Researcher: The target is a bacterial AMMECR1 domain-containing protein.

Target sequence: MKPAELARLTVEKYIKERQAPLAPSALIGIDVEKAGTFVSIKTNDGDLRGCIGTIFPTKSTVIEEIIHNAITAATEDPRFEEIQRQELNSLIYSVDILYPPEPVRSFDELDPKIYGIIVAAKSGRQALLLPDLEGIDTVEDQVGICKNKAGIPLNESIAIQRFKVERHPE

Starting minibinder sequence: DEEEERRRRMRERQRRWLRKAMEGIAEDPEQFTDDFLAQVRMFEQMLANPNTDDEALQQLYTQLFFQFNNFVGAGYQFSQ

The predicted pose of the binder on its target:
Amino acid sequence: MKPAELARLTVEKYIKERQAPLAPSALIGIDVEKAGTFVSIKTNDGDLRGCIGTIFPTKSTVIEEIIHNAITAATEDPRFEEIQRQELNSLIYSVDILYPPEPVRSFDELDPKIYGIIVAAKSGRQALLLPDLEGIDTVEDQVGICKNKAGIPLNESIAIQRFKVERHPE
Amino acid sequence: DEEEERRRRMRERQRRWLRKAMEGIAEDPEQFTDDFLAQVRMFEQMLANPNTDDEALQQLYTQLFFQFNNFVGAGYQFSQ
């Protein structure tokens, strides 16, 4: 099955039965054993419904990582109520497989269409933006929005990491 | 109305999260930074005030939710 099909199967089973599915033996297009992943859930109108993930692997396999993040995106995203059974036929899933982040030295190494970012302040405040998001077209917008997500004042200095993803839409 | 009921459910969810977070803080307060603890106290005050702007409350809730999970879970969990 494809990664987004696993995310859908996981959310549907969990919402209906409160059980994770049995992990399949392999996923189409996935060659890595472990990775951080993001599961994105949107309505059929294109509105975000949940999007949670991990930067580094926390599970023994990428398959288990996707299953865990799919459940978290569906039930624990603080921006949204838990997904309800009557919504399930109106959802669209996507899975990002993350490459390891790397630090950047300057804004010249950023590109919001190619790289996601992670910003961190000395206070411990952090936030992330995935690459290639609608409406985020400039480095200045990407960094500013990410700092705002973290609650980091615009004049406060930050450390920035960049990362790429392999995006697996439904 | 449906918007008012959704607002009530979200505030109840935020209150439930706050109780859980306060329990975790009480068990091991040194695990958390002073900045995080100050933000939790601000959130508690905002949540107790029925006139607090819903968007401001939701934004702070979202920030604290992920900060808390990263302190206790070490998982580097994030949202888009």
């Amino acid at each position: 099955m494809k990664p987004a099909e696993l995310a859908r199967l996981t959310v549907e089973k969990y919402i209906k039965e409160r059980q994770a599915p049995l992990a399949p033996s392999a996923l189409i297009g996935i060659d890595v054993e472990k990775a951080g992943t993001f599961v994105s859930i949107k309505t059929n109108d294109g509105d975000l419904r949940g999007c949670i993930g991990t930067i580094f692997p926390t599970k023994s396999t990428v398959i288990e990582e996707i299953i865990h993040n799919a459940i978290t995106a569906a039930t624990e995203d603080p921006r949204f109520e838990e997904i309800q059974r009557q919504e399930l036929n109106s959802l669209i899933y996507s899975v990002d497989i993350l490459y390891p982040p790397e630090p950047v030295r300057s804004f010249d190494e950023l590109d919001p269409k190619i790289y996601g970012i992670i910003v961190a302040a000395k206070s411990g405040r952090q936030a992330l933006l995935l690459p290639d998001l609608e409406g985020i077209d400039t480095v200045e917008d990407q960094v500013g929005i990410c700092k705002n997500k973290a609650g980091i004042p615009l004049n406060e200095s930050i450390a920035i990491q960049r990362f790429k993803v392999e995006r697996h839409p439904e | 109305d449906e918007e008012e009921e959704r607002r009530r459910r979200m505030r109840e969810r935020q209150r439930r999260w706050l109780r859980k977070a306060m329990e975790g803080i009480a068990e091991d307060p040194e695990q958390f930074t002073d900045d995080f603890l100050a933000q939790v106290r601000m959130f508690e005050q905002m949540l107790a005030n029925p006139n607090t702007d819903d968007e401001a409350l939701q934004q702070l809730y979202t920030q604290l939710f992920f900060q808390f999970n990263n302190f206790v879970g070490a998982g580097y969990q994030f949202s888009q």

Modeller: Every structure, and every gain, loss or tie in binding, is a computed estimate rather than a measurement.

Researcher: Is the R6N+Y76V+Q77R variant worse at binding the target than the starting design?

Modeller: Yes, it is predicted to be worse. In the binder's tail, Tyr76 rests against target Ile55 and Phe56, whereas the smaller valine only grazes the surface. Arg77 gains hydrogen bonds to target Gly53 and Gln126, but binder Gln80 loses its backbone pairing with Cys51. The new contacts apparently fail to repay those losses.

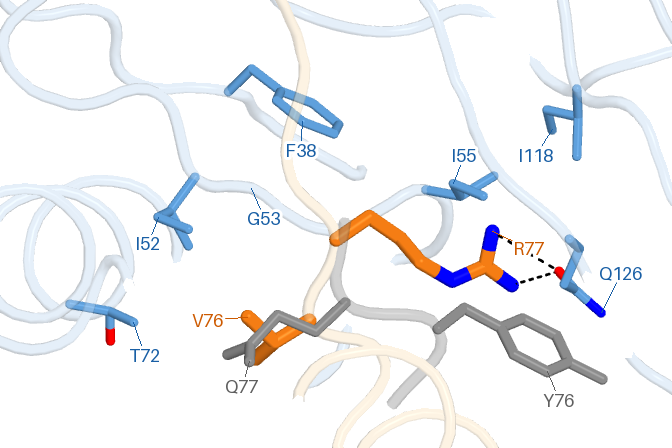
Q77R and Y76V near target Phe38, Gly53, Ile55 and Gln126, with old side chains gray, new ones orange and target residues blue. Throughout, dashed lines are the polar contacts of just the one model drawn; the text goes by what most predictions agree on, which may be fewer bonds.

Researcher: Does the F78I+S79G variant lose affinity for the target?

Modeller: Yes, predicted affinity falls. Binder Phe78 lies against a largely hydrophobic target patch including Phe38, Ile55 and Leu128, while isoleucine sits by Arg79 and Lys149 instead. Gly79 gains backbone hydrogen bonds with target Cys51 and Leu130, so the tail rearranges, and neither replacement can be blamed alone.

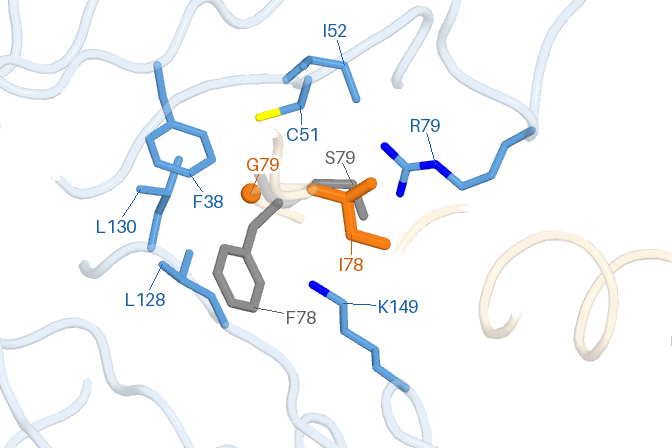
F78I and S79G with target Phe38, Cys51, Arg79, Leu130 and Lys149.

Researcher: Might R6D+Y61E+T62F be expected to bind more poorly?

Modeller: Yes, far poorer binding is expected. Tyr61 and Thr62, on the binder's third helix, originally cover target Pro78. The variant has no reliable modelled placement, so there are no new contacts to explain the result.

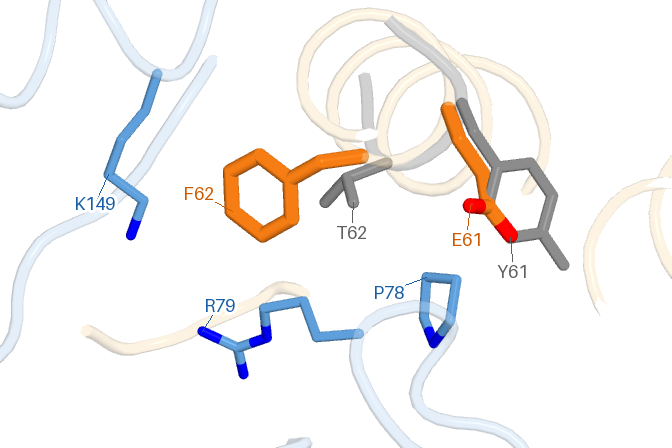
T62F and Y61E with target Pro78, Arg79 and Lys149.

Researcher: Is Q39E+Q67E+G75S a worse binder than the best design so far?

Modeller: Yes, it is predicted to be much worse. Both binder glutamines touch target Arg125, Gln67 only lightly, yet neither glutamate holds a contact despite the complementary charge. The binder shifts, and its Asp35 loses a salt bridge to that arginine. Ser75, like the glycine, only skims the target.

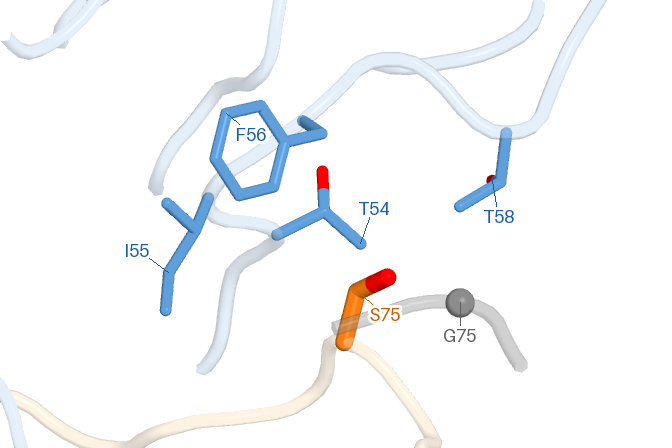
G75S with target Thr54, Ile55, Phe56 and Thr58.

Researcher: Does R13K+Q39R+Y61R lose affinity?

Modeller: Yes, modelled affinity drops. On the binder's first helix, Arg13 hydrogen-bonds to the backbone of target Asp77 and Phe80, while lysine here reaches only Phe80. Binder Arg61 still touches Pro78, but Arg39 brings positive charge beside target Arg125, so repulsion may contribute.

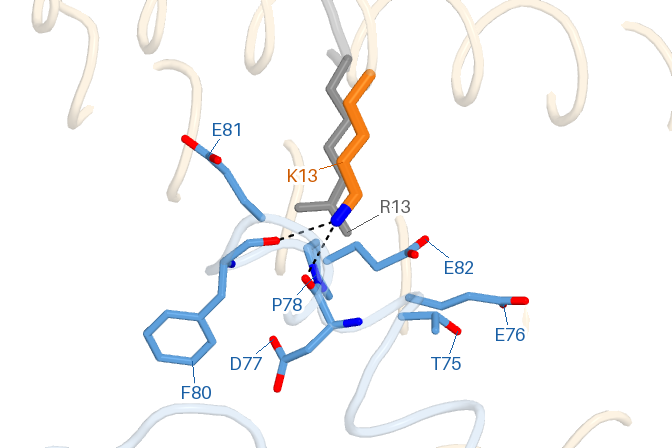
R13K with target Asp77, Phe80 and their neighbours.

Researcher: Might the Q63E+Q77L variant bind more poorly?

Modeller: Yes, much poorer binding is expected. Binder Gln63 hydrogen-bonds to the backbone of target Lys149. Glutamate, lacking the amide's hydrogen-bond donor, hardly engages there, which may explain part of the loss. In the tail, Leu77 trades contact with target Ile52 for backbone pairing with Gly53.

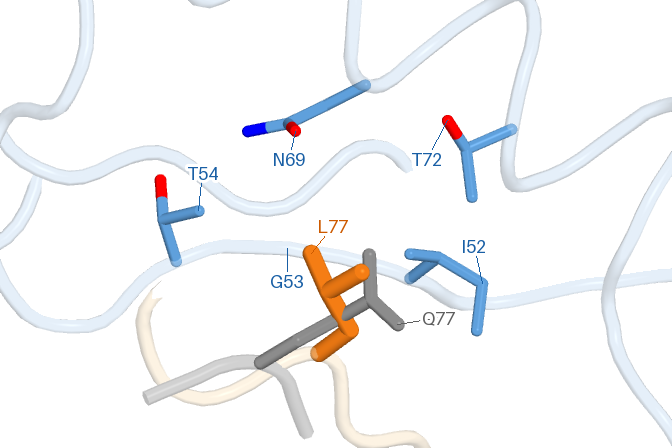
Q77L with target Ile52, Gly53 and Thr54.

Researcher: Is D35E+F78Y+Q80K worse at binding than the best design so far?

Modeller: Yes, the prediction is far worse. Binder Glu35 loses the salt bridge to target Arg125, and Tyr78 leaves the target's Phe38 patch. Lys80 gives up backbone pairing with target Cys51 and lies loosely near Arg79 and Lys149, where another positive charge may be unwelcome. The whole binder also shifts.

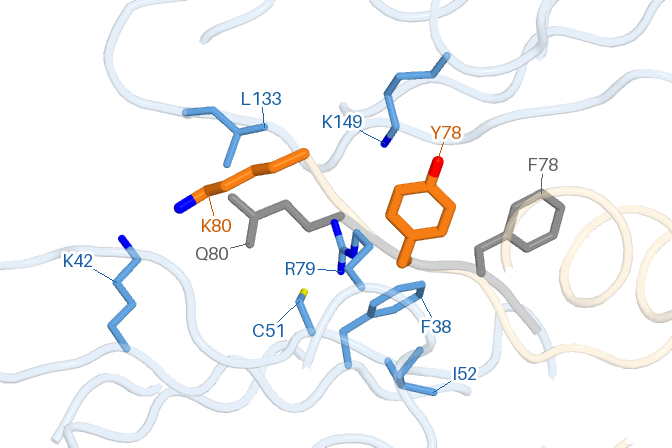
F78Y and Q80K with target Phe38, Cys51, Arg79 and Lys149.

Researcher: Does the T62M+F78W+Q80E variant lose affinity?

Modeller: Yes, computed affinity is lost. Binder Met62 keeps threonine's contacts with target Pro78 and Arg79. Glu80 forms a salt bridge with target Lys42 but no longer pairs with Cys51, and Trp78 sits away from the target's Phe38 patch. The added charge pair seems insufficient to offset the rearranged tail.

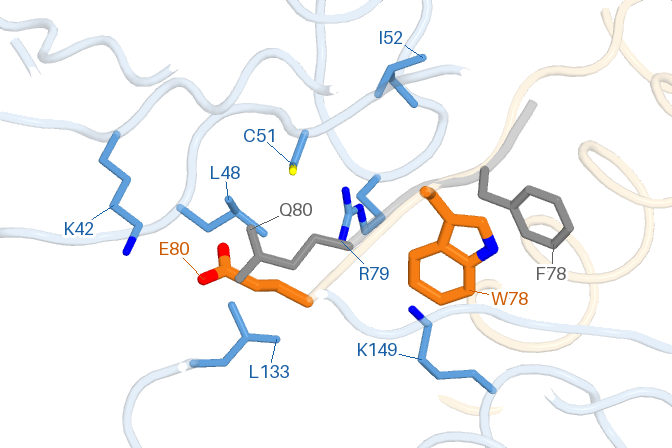
Q80E and F78W with target Lys42, Leu48, Arg79 and Lys149.

Researcher: Might R13K+F65W+S79G be expected to bind more poorly?

Modeller: No; it is predicted to bind better, and becomes the best design so far. On the third helix, Trp65 keeps phenylalanine's contacts with target Glu76 and Pro78, while its larger ring reaches Ile52 and Thr72 and donates a hydrogen bond to the Glu76 backbone. Binder Lys13 bonds to the target backbone at Thr75 as well as Asp77 and Phe80. Gly79 exchanges serine's bond to target Lys149 for backbone pairing with Cys51 and Leu130. The binder shifts, and its second helix lets go of target Arg125.

R13K and S79G each appear in an earlier losing variant, which makes tryptophan a tempting explanation, but nothing isolates it.

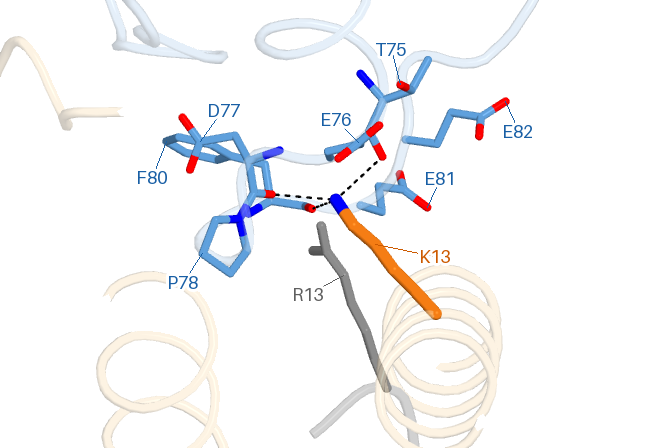
R13K with target Thr75, Glu76, Asp77 and Phe80.

Researcher: Is R9Q+Y61E+G79N, added to that design, worse at binding?

Modeller: Yes, it is modelled as far worse. Replacing binder Arg9 removes a salt bridge with target Glu81. Glu61 still meets target Pro78, but offers a charge in place of an aromatic ring. Asn79 keeps the pairing with target Cys51 while inserting a side chain beside Phe38 and Leu130, possibly straining the tail.

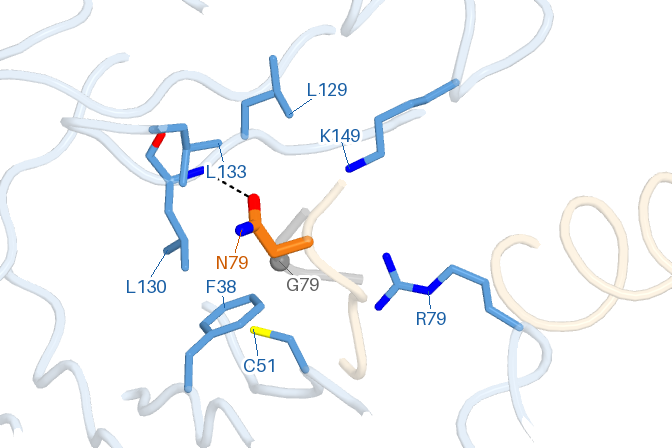
G79N with target Phe38, Cys51, Arg79 and Leu130.

Researcher: Does T62I+N70Q lose affinity for the target?

Modeller: No, it gains predicted affinity, and both replacements are carried forward. In the best design so far, binder Thr62 touches only target Pro78; isoleucine reaches Arg79 too. It is branched like threonine but larger and nonpolar, plausibly suiting the proline ring and arginine's hydrocarbon stem. Binder position 70 makes no lasting contact either way, so Ile62 is the likelier contributor, though it is not tested alone.

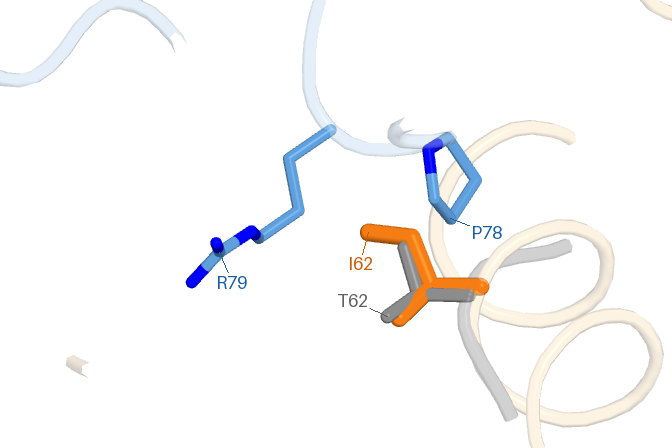
T62I with target Pro78 and Arg79.

Researcher: Might the R6H+R9F+G79A variant bind more poorly?

Modeller: Yes, a large loss is expected. Binder Arg6 and Arg9 both form salt bridges with target Glu81; histidine and phenylalanine still touch it but lose the charge pairing. Binder Ala79 keeps the backbone bond with target Cys51 but not Leu130, suggesting that even a methyl group disturbs this fit.

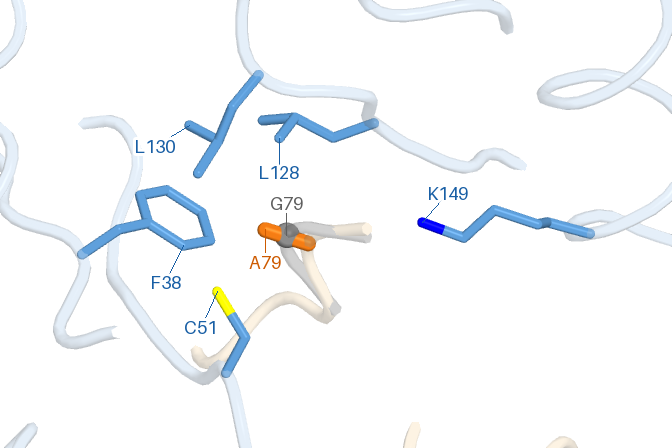
G79A with target Phe38, Cys51 and Leu130.

Researcher: Is D1S+Q39K+F66M worse than the best design so far?

Modeller: No, predicted binding is about equivalent, and the replacements are not kept. Binder positions 1 and 39 have no stable target contact before or after, and Met66 gives up only phenylalanine's glancing touch on target Gln126.

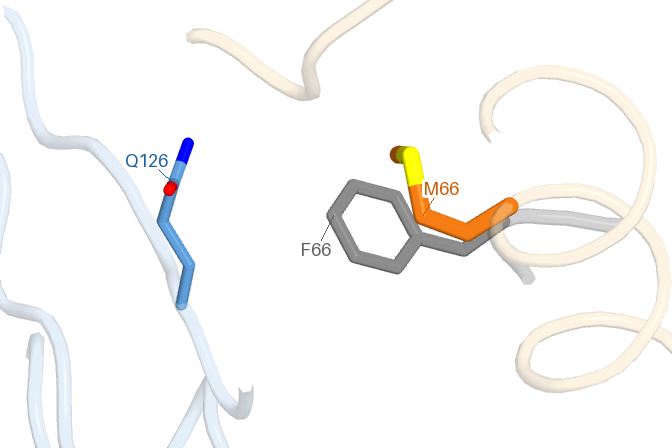
F66M with target Gln126.

Researcher: Does the F43M+Y76L variant lose affinity?

Modeller: No, computed affinity is roughly preserved, and the best design so far stands. Binder Leu76 retains contact with target Ile52 and Thr72, losing tyrosine's Thr54 contact and its hydrogen bond to Thr72. Hydrophobic packing may therefore suffice here. Binder position 43 stays off the interface.

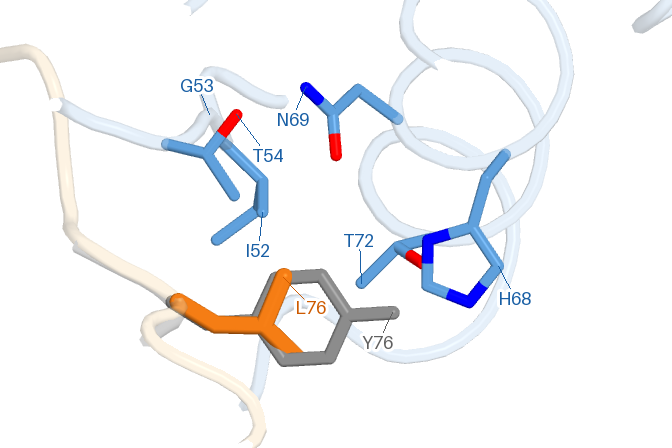
Y76L with target Ile52, Thr54 and Thr72.

Researcher: Might K13S+G75F+Q77V be expected to bind more poorly?

Modeller: Yes, far weaker binding is predicted. Binder Ser13 loses all of lysine's bonds to the target backbone, probably because it is too short. Phe75 only brushes the target, and Val77 keeps glutamine's contacts with target Phe38, Ile55 and Gly53, so the missing lysine is the main suspect.

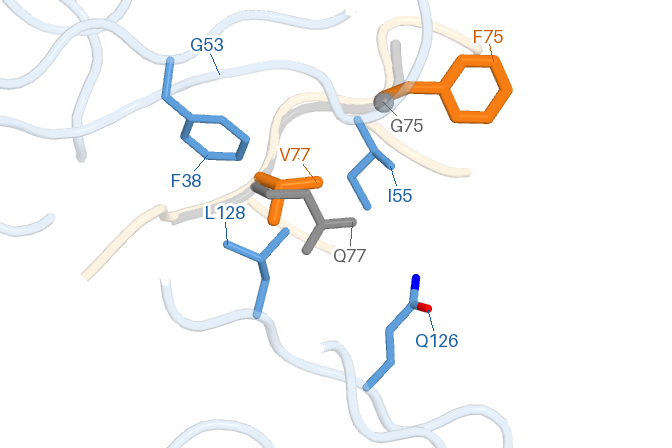
Q77V and G75F with target Phe38, Gly53, Ile55 and Leu128.

Researcher: Is R6Y+M10I+F78Q worse at binding the target?

Modeller: Yes, it is predicted to be much worse. Binder Tyr6 cannot keep arginine's salt bridge to target Glu81, and Ile10 loses methionine's contact with Phe80. Gln78 retains a backbone bond to target Lys149 but loses the ring's packing against Ile52 and Pro78. Any of these losses could matter.

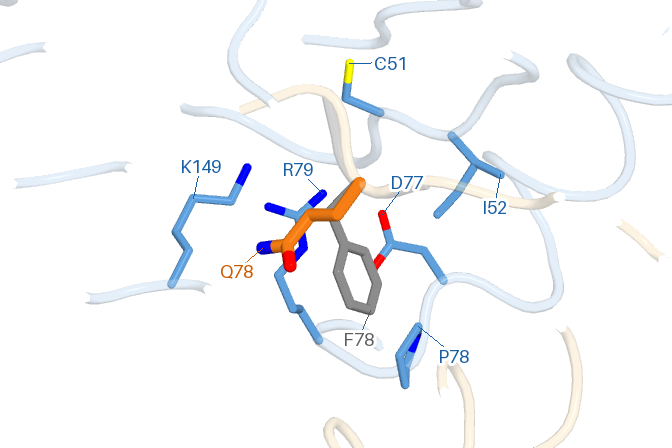
F78Q with target Ile52, Pro78, Arg79 and Lys149.

Researcher: Which design is best overall?

Modeller: The one carrying R13K+T62I+F65W+N70Q+S79G, which is predicted to bind far better than the start, with a confidently modelled interface.

Final sequence: DEEEERRRRMREKQRRWLRKAMEGIAEDPEQFTDDFLAQVRMFEQMLANPNTDDEALQQLYIQLWFQFNQFVGAGYQFGQ

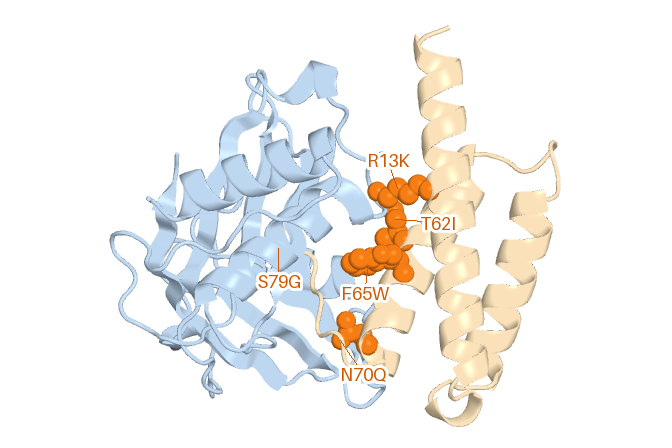
The final complex, with the target pale blue, the binder pale orange and side chains that differ from the start as orange spheres.

Researcher: What does this target want from a binder?

Modeller: The predictions favor long, positive side chains on the first helix: Arg6 and Arg9 for target Glu81, Lys20 for Glu76, and Lys13 for the backbone around Asp77. They favor nonpolar and aromatic cover over target Pro78 from binder Tyr61, Ile62, Trp65 and Phe78, with Met10 against target Phe80.

In the tail, they favor a sizeable hydrophobic residue at 76, backbone pairing from Gln77 to target Gly53 and from Gly79 to target Cys51 and Leu130, and keeping Gln80.

They argue against glutamate at binder position 61, a short residue at 13, replacing Phe78 or the arginines facing target Glu81, and adding a side chain to Gly79. Because every variant combines replacements, each single-position preference remains an inference.